User: The target is head decoration protein D from unclassified Caudoviricetes, possibly just one domain of it.

Target sequence: MARHNKIHLGPACENRPQTEDALADVAITPGSFVTYNATNEFVLATEALAVEGRELYVASENWFAGLQVDDDNPADQTMTAYKRNPKEILAALLITGQNITARDTALKVSATDGQLEIATVGTDHVVAYAREVFNNNTGSAQLIAIRPATL

Starting minibinder: SDPLKILEEVLERLKRSKSVREAIDYYIEQFTEEVFEELLREAERRGSSRLYDLFIIMRFLRKKFIEDKNPDRAKRKRIFKNLVKMMEKALNQ

How does the starting design sit?

Advisor: The binder's fourth helix lies against target residues including Ala48, Leu49 and Val51, with salt bridges nearby, while its fifth reaches target Ala111, Thr112 and Glu117. Every structure and binding outcome here is a prediction from a modeled interface, not a measurement. Each step edits the working design, the best binder so far.

User: What does proline in place of Ser49 do?

Advisor: Ser49, in the fourth helix, rests on target Ala38. The calculation favors proline, which is carried forward. It meets target Asn37 and Thr39, and its rigid ring may fit that surface more snugly.

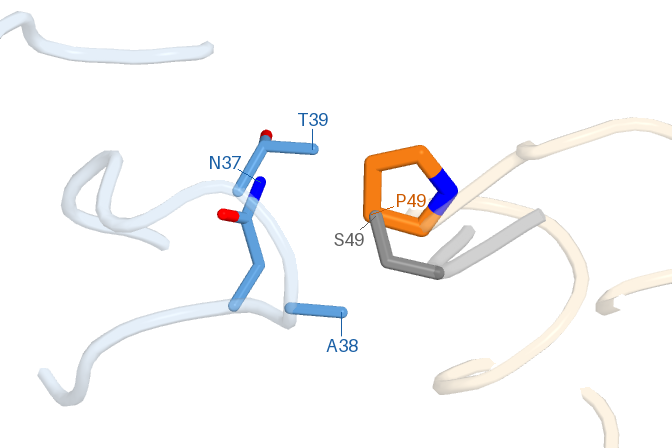
Proline at 49 beside target Asn37, Ala38 and Thr39, with the old side chain gray, the new orange and target residues blue. Dashes in these pictures mark polar contacts in a single prediction; the text follows the consensus of the predictions, so the two can differ.

User: And alanine in place of Leu54?

Advisor: This fourth-helix leucine has no steady target contact. The edit is strongly disfavored. Alanine makes none either, but binder Met86 loses target Thr112, so leucine may brace the helices from within.

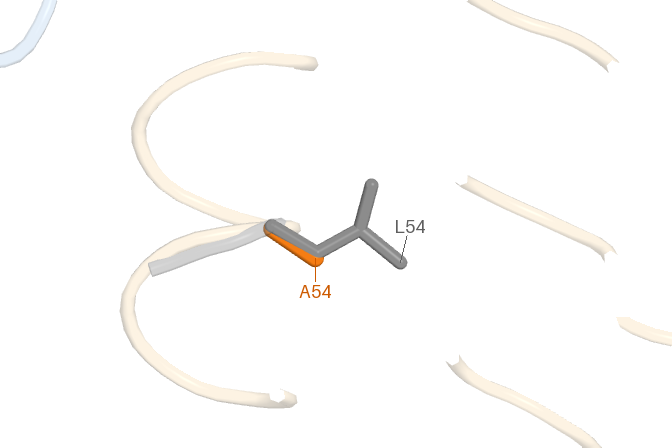
Alanine at 54, with no target residue close enough to draw.

User: Arginine in place of Lys64, with histidine in place of Met86?

Advisor: Lys64 grazes target Glu47, and Met86, in the fifth helix, lies against target Thr112. The calculation heavily disfavors the pair. No reliable pose emerges, and either edit could be responsible.

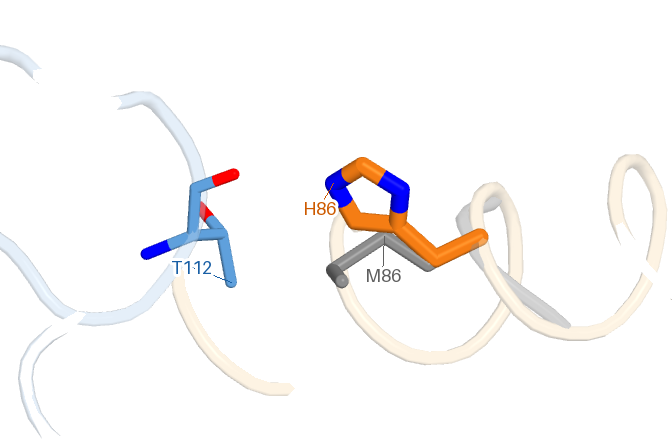
Histidine at 86 near target Thr112, overlaid on the earlier pose.

User: What about histidine in place of Arg59?

Advisor: Arg59 sits in the fourth helix without a lasting target contact. Histidine is strongly disfavored, and the binder's placement becomes uncertain. The contacts do not explain why.

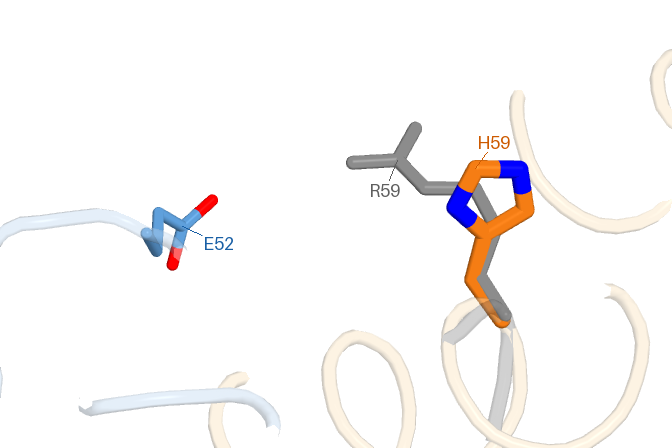
Histidine at 59 near target Glu52, overlaid on the earlier pose.

User: Valine in place of Arg50, and tyrosine in place of Asp53?

Advisor: Arg50 forms a salt bridge with target Asp25, and Asp53 with target Arg54. This step is heavily disfavored, with no dependable pose. Removing both charges probably costs the binder an anchor, though tyrosine's bulk could also matter.

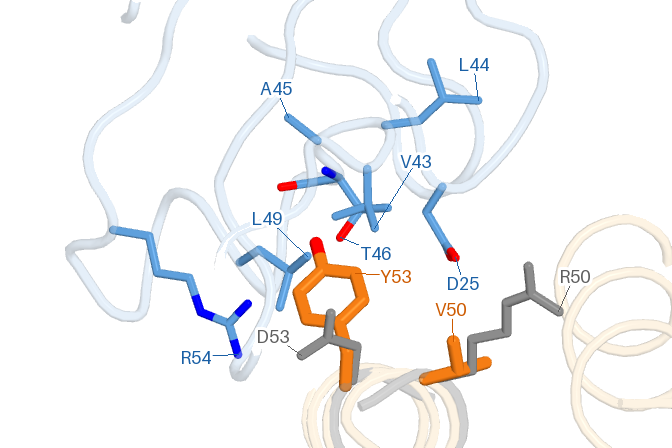
Valine at 50 and tyrosine at 53 near target Asp25, Leu49 and Arg54, overlaid on the earlier pose.

User: Suppose lysine goes in place of Arg50?

Advisor: Arginine is the partner of target Asp25, and the calculation disfavors the swap. Lysine keeps the salt bridge, so charge alone seems insufficient. Arginine's broad, flat tip may engage the carboxylate better.

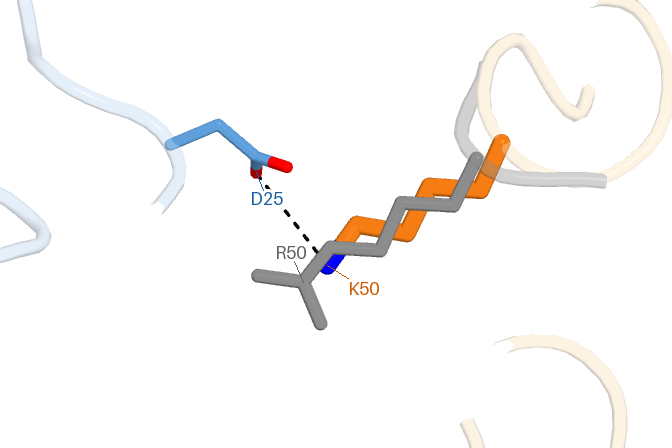
Lysine at 50 beside target Asp25.

User: How does valine in place of Ile57 fare?

Advisor: Ile57, in the fourth helix, nestles against target Thr46, Ala48 and Leu49. Valine is disfavored. It keeps Thr46 and Ala48 but loses Leu49, probably giving up packing with nothing in return.

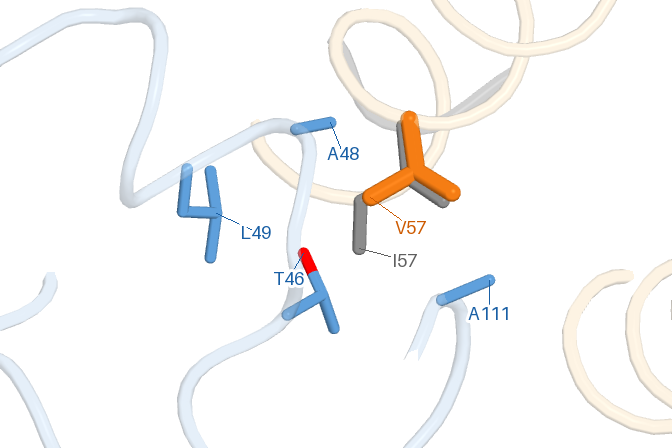
Valine at 57 with target Thr46, Ala48, Leu49 and Ala111.

User: Serine in place of Asp53, with phenylalanine in place of Met86?

Advisor: Asp53 pairs with target Arg54, while Met86 touches target Thr112. The calculation strongly disfavors this step and finds no trustworthy pose. Losing the salt bridge is a plausible cause, but so is the rigid new ring.

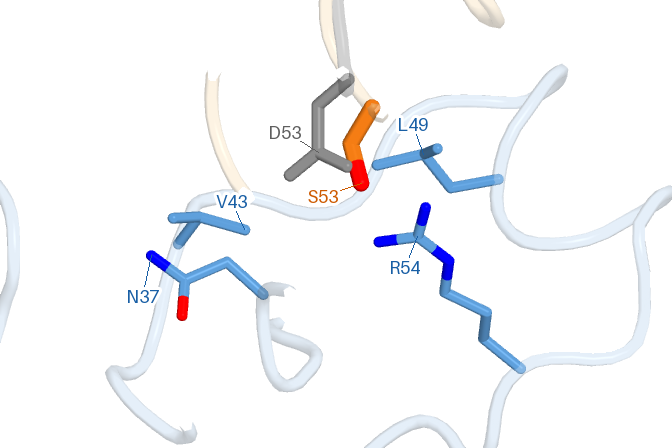
Serine at 53 near target Leu49 and Arg54, overlaid on the earlier pose.

User: Valine in place of Ile24, and threonine in place of Ile57?

Advisor: Ile24, in the second helix, has no steady target contact, and Ile57 touches target Thr46, Ala48 and Leu49. The pair is favored, and both join the working design. Thr57 keeps only Thr46 but hydrogen-bonds to it, which may repay the lost packing. Val24 makes no contact, yet could share the credit. Binder Lys64 also sits near the like-charged target Lys108.

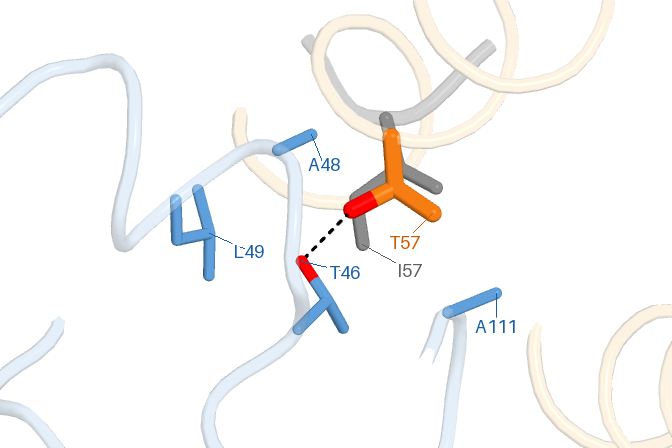
Threonine at 57 with target Thr46, Ala48, Leu49 and Ala111.

User: What of glutamine in place of Ile79, with glutamate in place of Met86?

Advisor: These fifth-helix residues rest on target Ala111 and Thr112, respectively. The calculation heavily disfavors the pair. The binder adopts a different pose, with Gln79 hydrogen-bonding to target Glu41 and Glu86 to target Gln77. The original patch may need nonpolar packing from at least one of these positions.

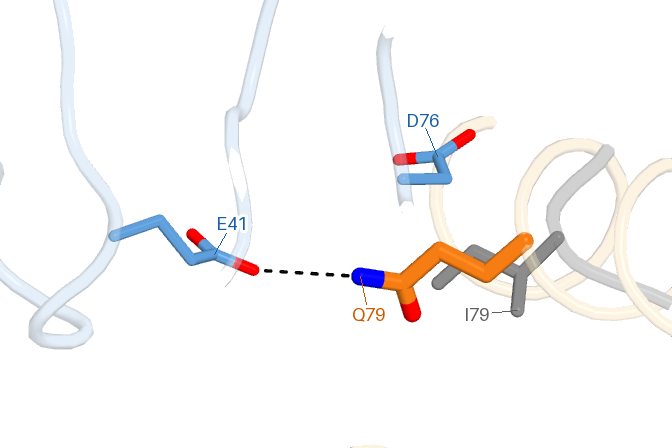
Glutamine at 79 near target Glu41 and Asp76, with the old binder overlaid on the new pose.

User: Methionine in place of Phe60?

Advisor: Phe60 projects from the fourth helix onto target Glu47, Ala48 and Val51. Methionine is strongly disfavored, leaving the pose unresolved. Although hydrophobic, its flexible chain probably cannot replace a broad, flat ring.

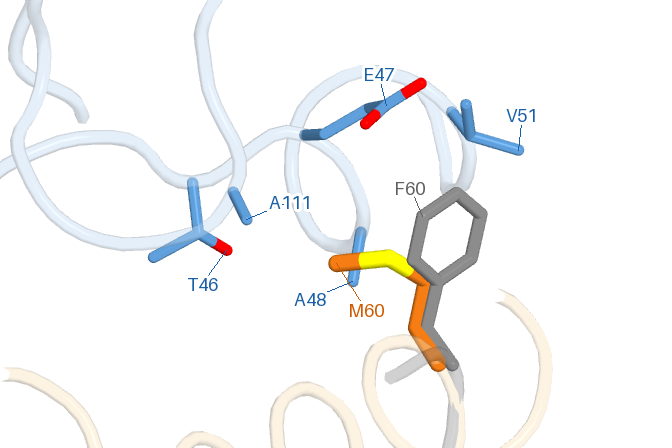
Methionine at 60 near target Glu47, Ala48 and Val51, overlaid on the earlier pose.

User: Tyrosine in place of Thr57, plus asparagine in place of Lys64?

Advisor: Thr57 hydrogen-bonds to target Thr46, and Lys64 pairs with target Glu47 while lying near target Lys108. Together the edits are heavily disfavored, and no convincing pose results. Tyrosine may crowd the site, though the lost salt bridge could contribute.

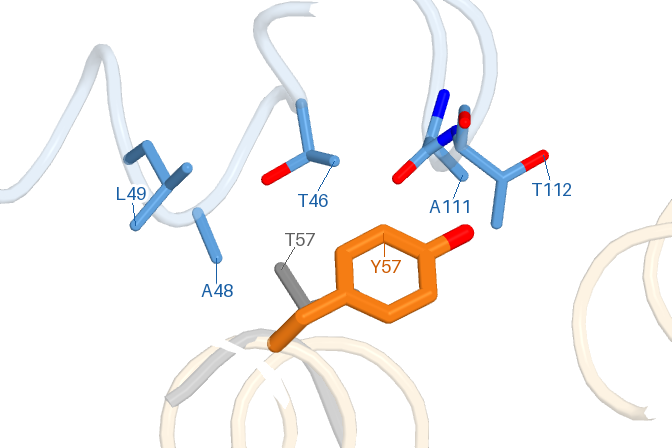
Tyrosine at 57 near target Thr46, Ala48 and Leu49, overlaid on the earlier pose.

User: Alanine in place of Ser17, and glutamate in place of Arg21?

Advisor: Ser17, in a loop, and Arg21, in the second helix, lack steady target contacts. The calculation is about indifferent, so the working design stands. The replacements also stay clear of the target, probably explaining why even a charge reversal is tolerated.

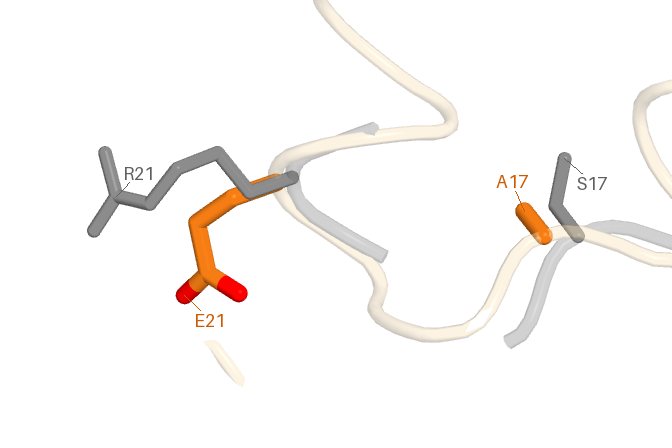
Alanine at 17 and glutamate at 21, with no target residue close enough to draw.

User: And leucine in place of Asp2?

Advisor: Asp2 lies at the binder's N-terminal end, off the target. The edit is neither favored nor disfavored, and is not kept. Leucine likewise appears too remote to matter.

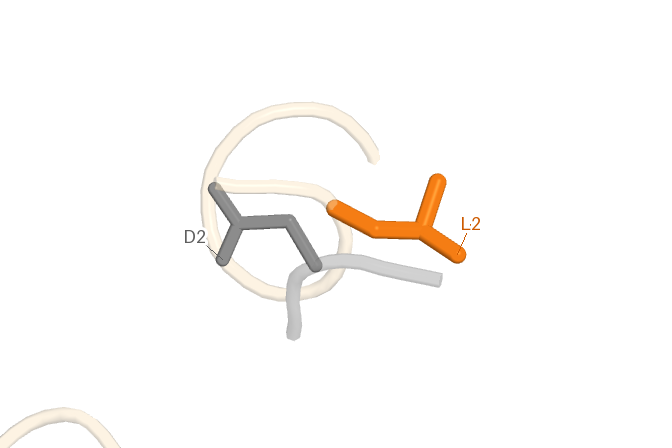
Leucine at 2, with no target residue close enough to draw.

User: What happens with alanine in place of both Pro49 and Lys75?

Advisor: Pro49 touches target Asn37, Ala38 and Thr39, and Lys75, in the fifth helix, pairs with target Glu117. The calculation disfavors the step. Ala49 no longer reaches Thr39, and Ala75 loses the salt bridge. Either loss could account for it.

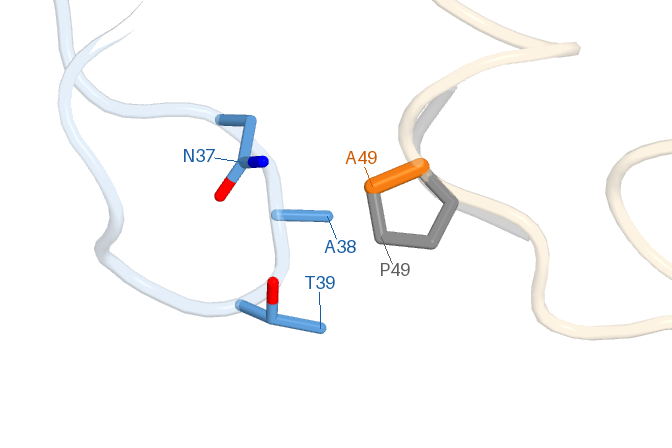
Alanine at 49 beside target Asn37, Ala38 and Thr39.

User: Leucine in place of Tyr52, with isoleucine in place of Val84?

Advisor: Tyr52, in the fourth helix, just brushes target Glu52 and Arg54, while Val84, in the fifth, has no steady target contact. The step is favored, and both edits enter the working design. Neither new residue holds on to the target, so contacts do not explain the gain. Better packing within the binder is one possibility.

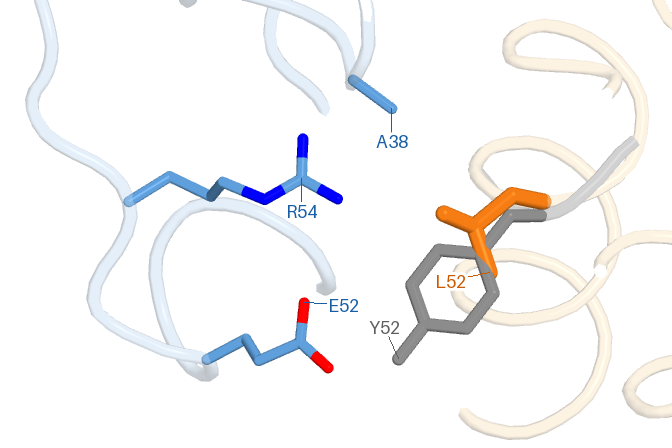
Leucine at 52 near target Ala38, Glu52 and Arg54.

User: Aspartate in place of Phe60, and arginine in place of Lys89?

Advisor: Phe60 covers target Glu47, Ala48 and Val51, and Lys89, in the fifth helix, leans on target Val26. The calculation strongly disfavors the pair and cannot place the binder with confidence. Aspartate is the likelier cause, since it removes the ring and brings negative charge near Glu47, but the edits are not separated.

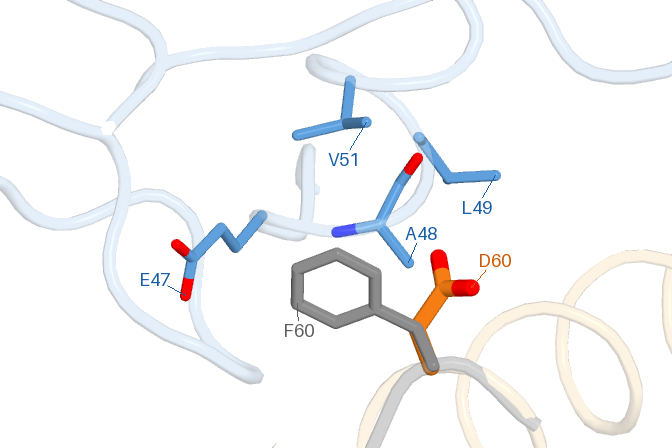
Aspartate at 60 near target Glu47, Ala48 and Val51, overlaid on the earlier pose.

User: Phenylalanine in place of Arg78, with tyrosine in place of Met86?

Advisor: Arg78, in the fifth helix, rests on target Ile95, forms a salt bridge with target Asp113 and hydrogen-bonds to target Gln115. Met86 only skims target Thr46 and Thr112. This step is heavily disfavored. The pose shifts, neither ring finds a steady contact, and binder Asn82 loses its hold on target Thr112. Phenylalanine cannot supply arginine's polar bonds, a likely cause, though tyrosine may contribute.

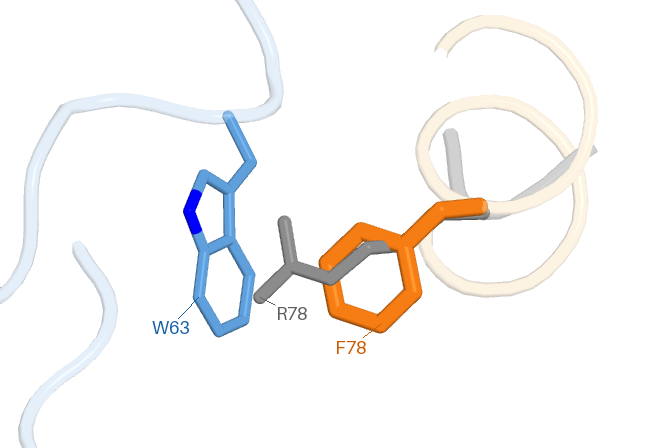
Phenylalanine at 78 near target Trp63, with the old binder overlaid on the new pose.

User: Which design is best overall?

Advisor: The one carrying Val24, Pro49, Leu52, Thr57 and Ile84. The calculation favors it far above the start, and its predicted interface is confident.

Final sequence: SDPLKILEEVLERLKRSKSVREAVDYYIEQFTEEVFEELLREAERRGSPRLLDLFITMRFLRKKFIEDKNPDRAKRKRIFKNLIKMMEKALNQ

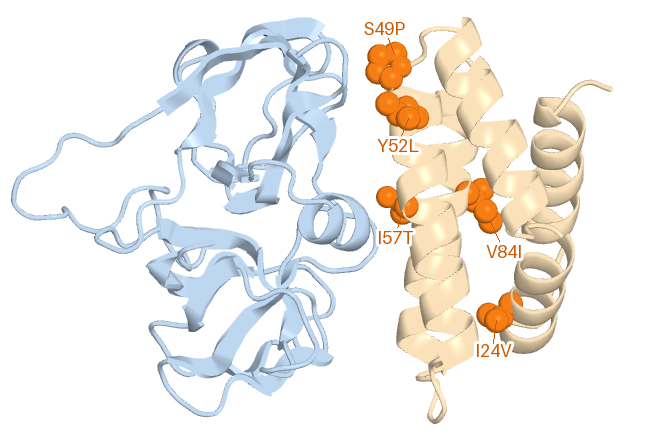
The whole final complex, with the target pale blue, the binder pale orange and side chains that differ from the start as orange spheres.

User: What does this target want from a binder?

Advisor: On the fourth helix, the predictions favor an aromatic ring at 60 over target Ala48 and Val51, arginine at 50 facing target Asp25, and proline at 49 against target Asn37 and Thr39. The best design also sets hydrophobic Ile56 on target Leu49, acidic Asp53 by target Arg54 and small, polar Thr57 on target Thr46.

On the fifth helix, it pairs basic Lys75 and Arg78 with target Glu117 and Asp113, packs Ile79 on target Ala111, hydrogen-bonds Asn82 to target Thr112 and Asp113, and rests Lys89 on target Val26. Support for 53, 57, 75, 78 and 79 comes largely from combined edits, and 56 and 82 are never varied.

The predictions argue against replacing Phe60, removing the salt-bridging charges, or putting valine or perhaps a bulky ring at 57. Every step replacing Met86 is disfavored, though always alongside another edit. They also favor keeping Leu54 and Arg59, which appear to matter even without steady target contacts.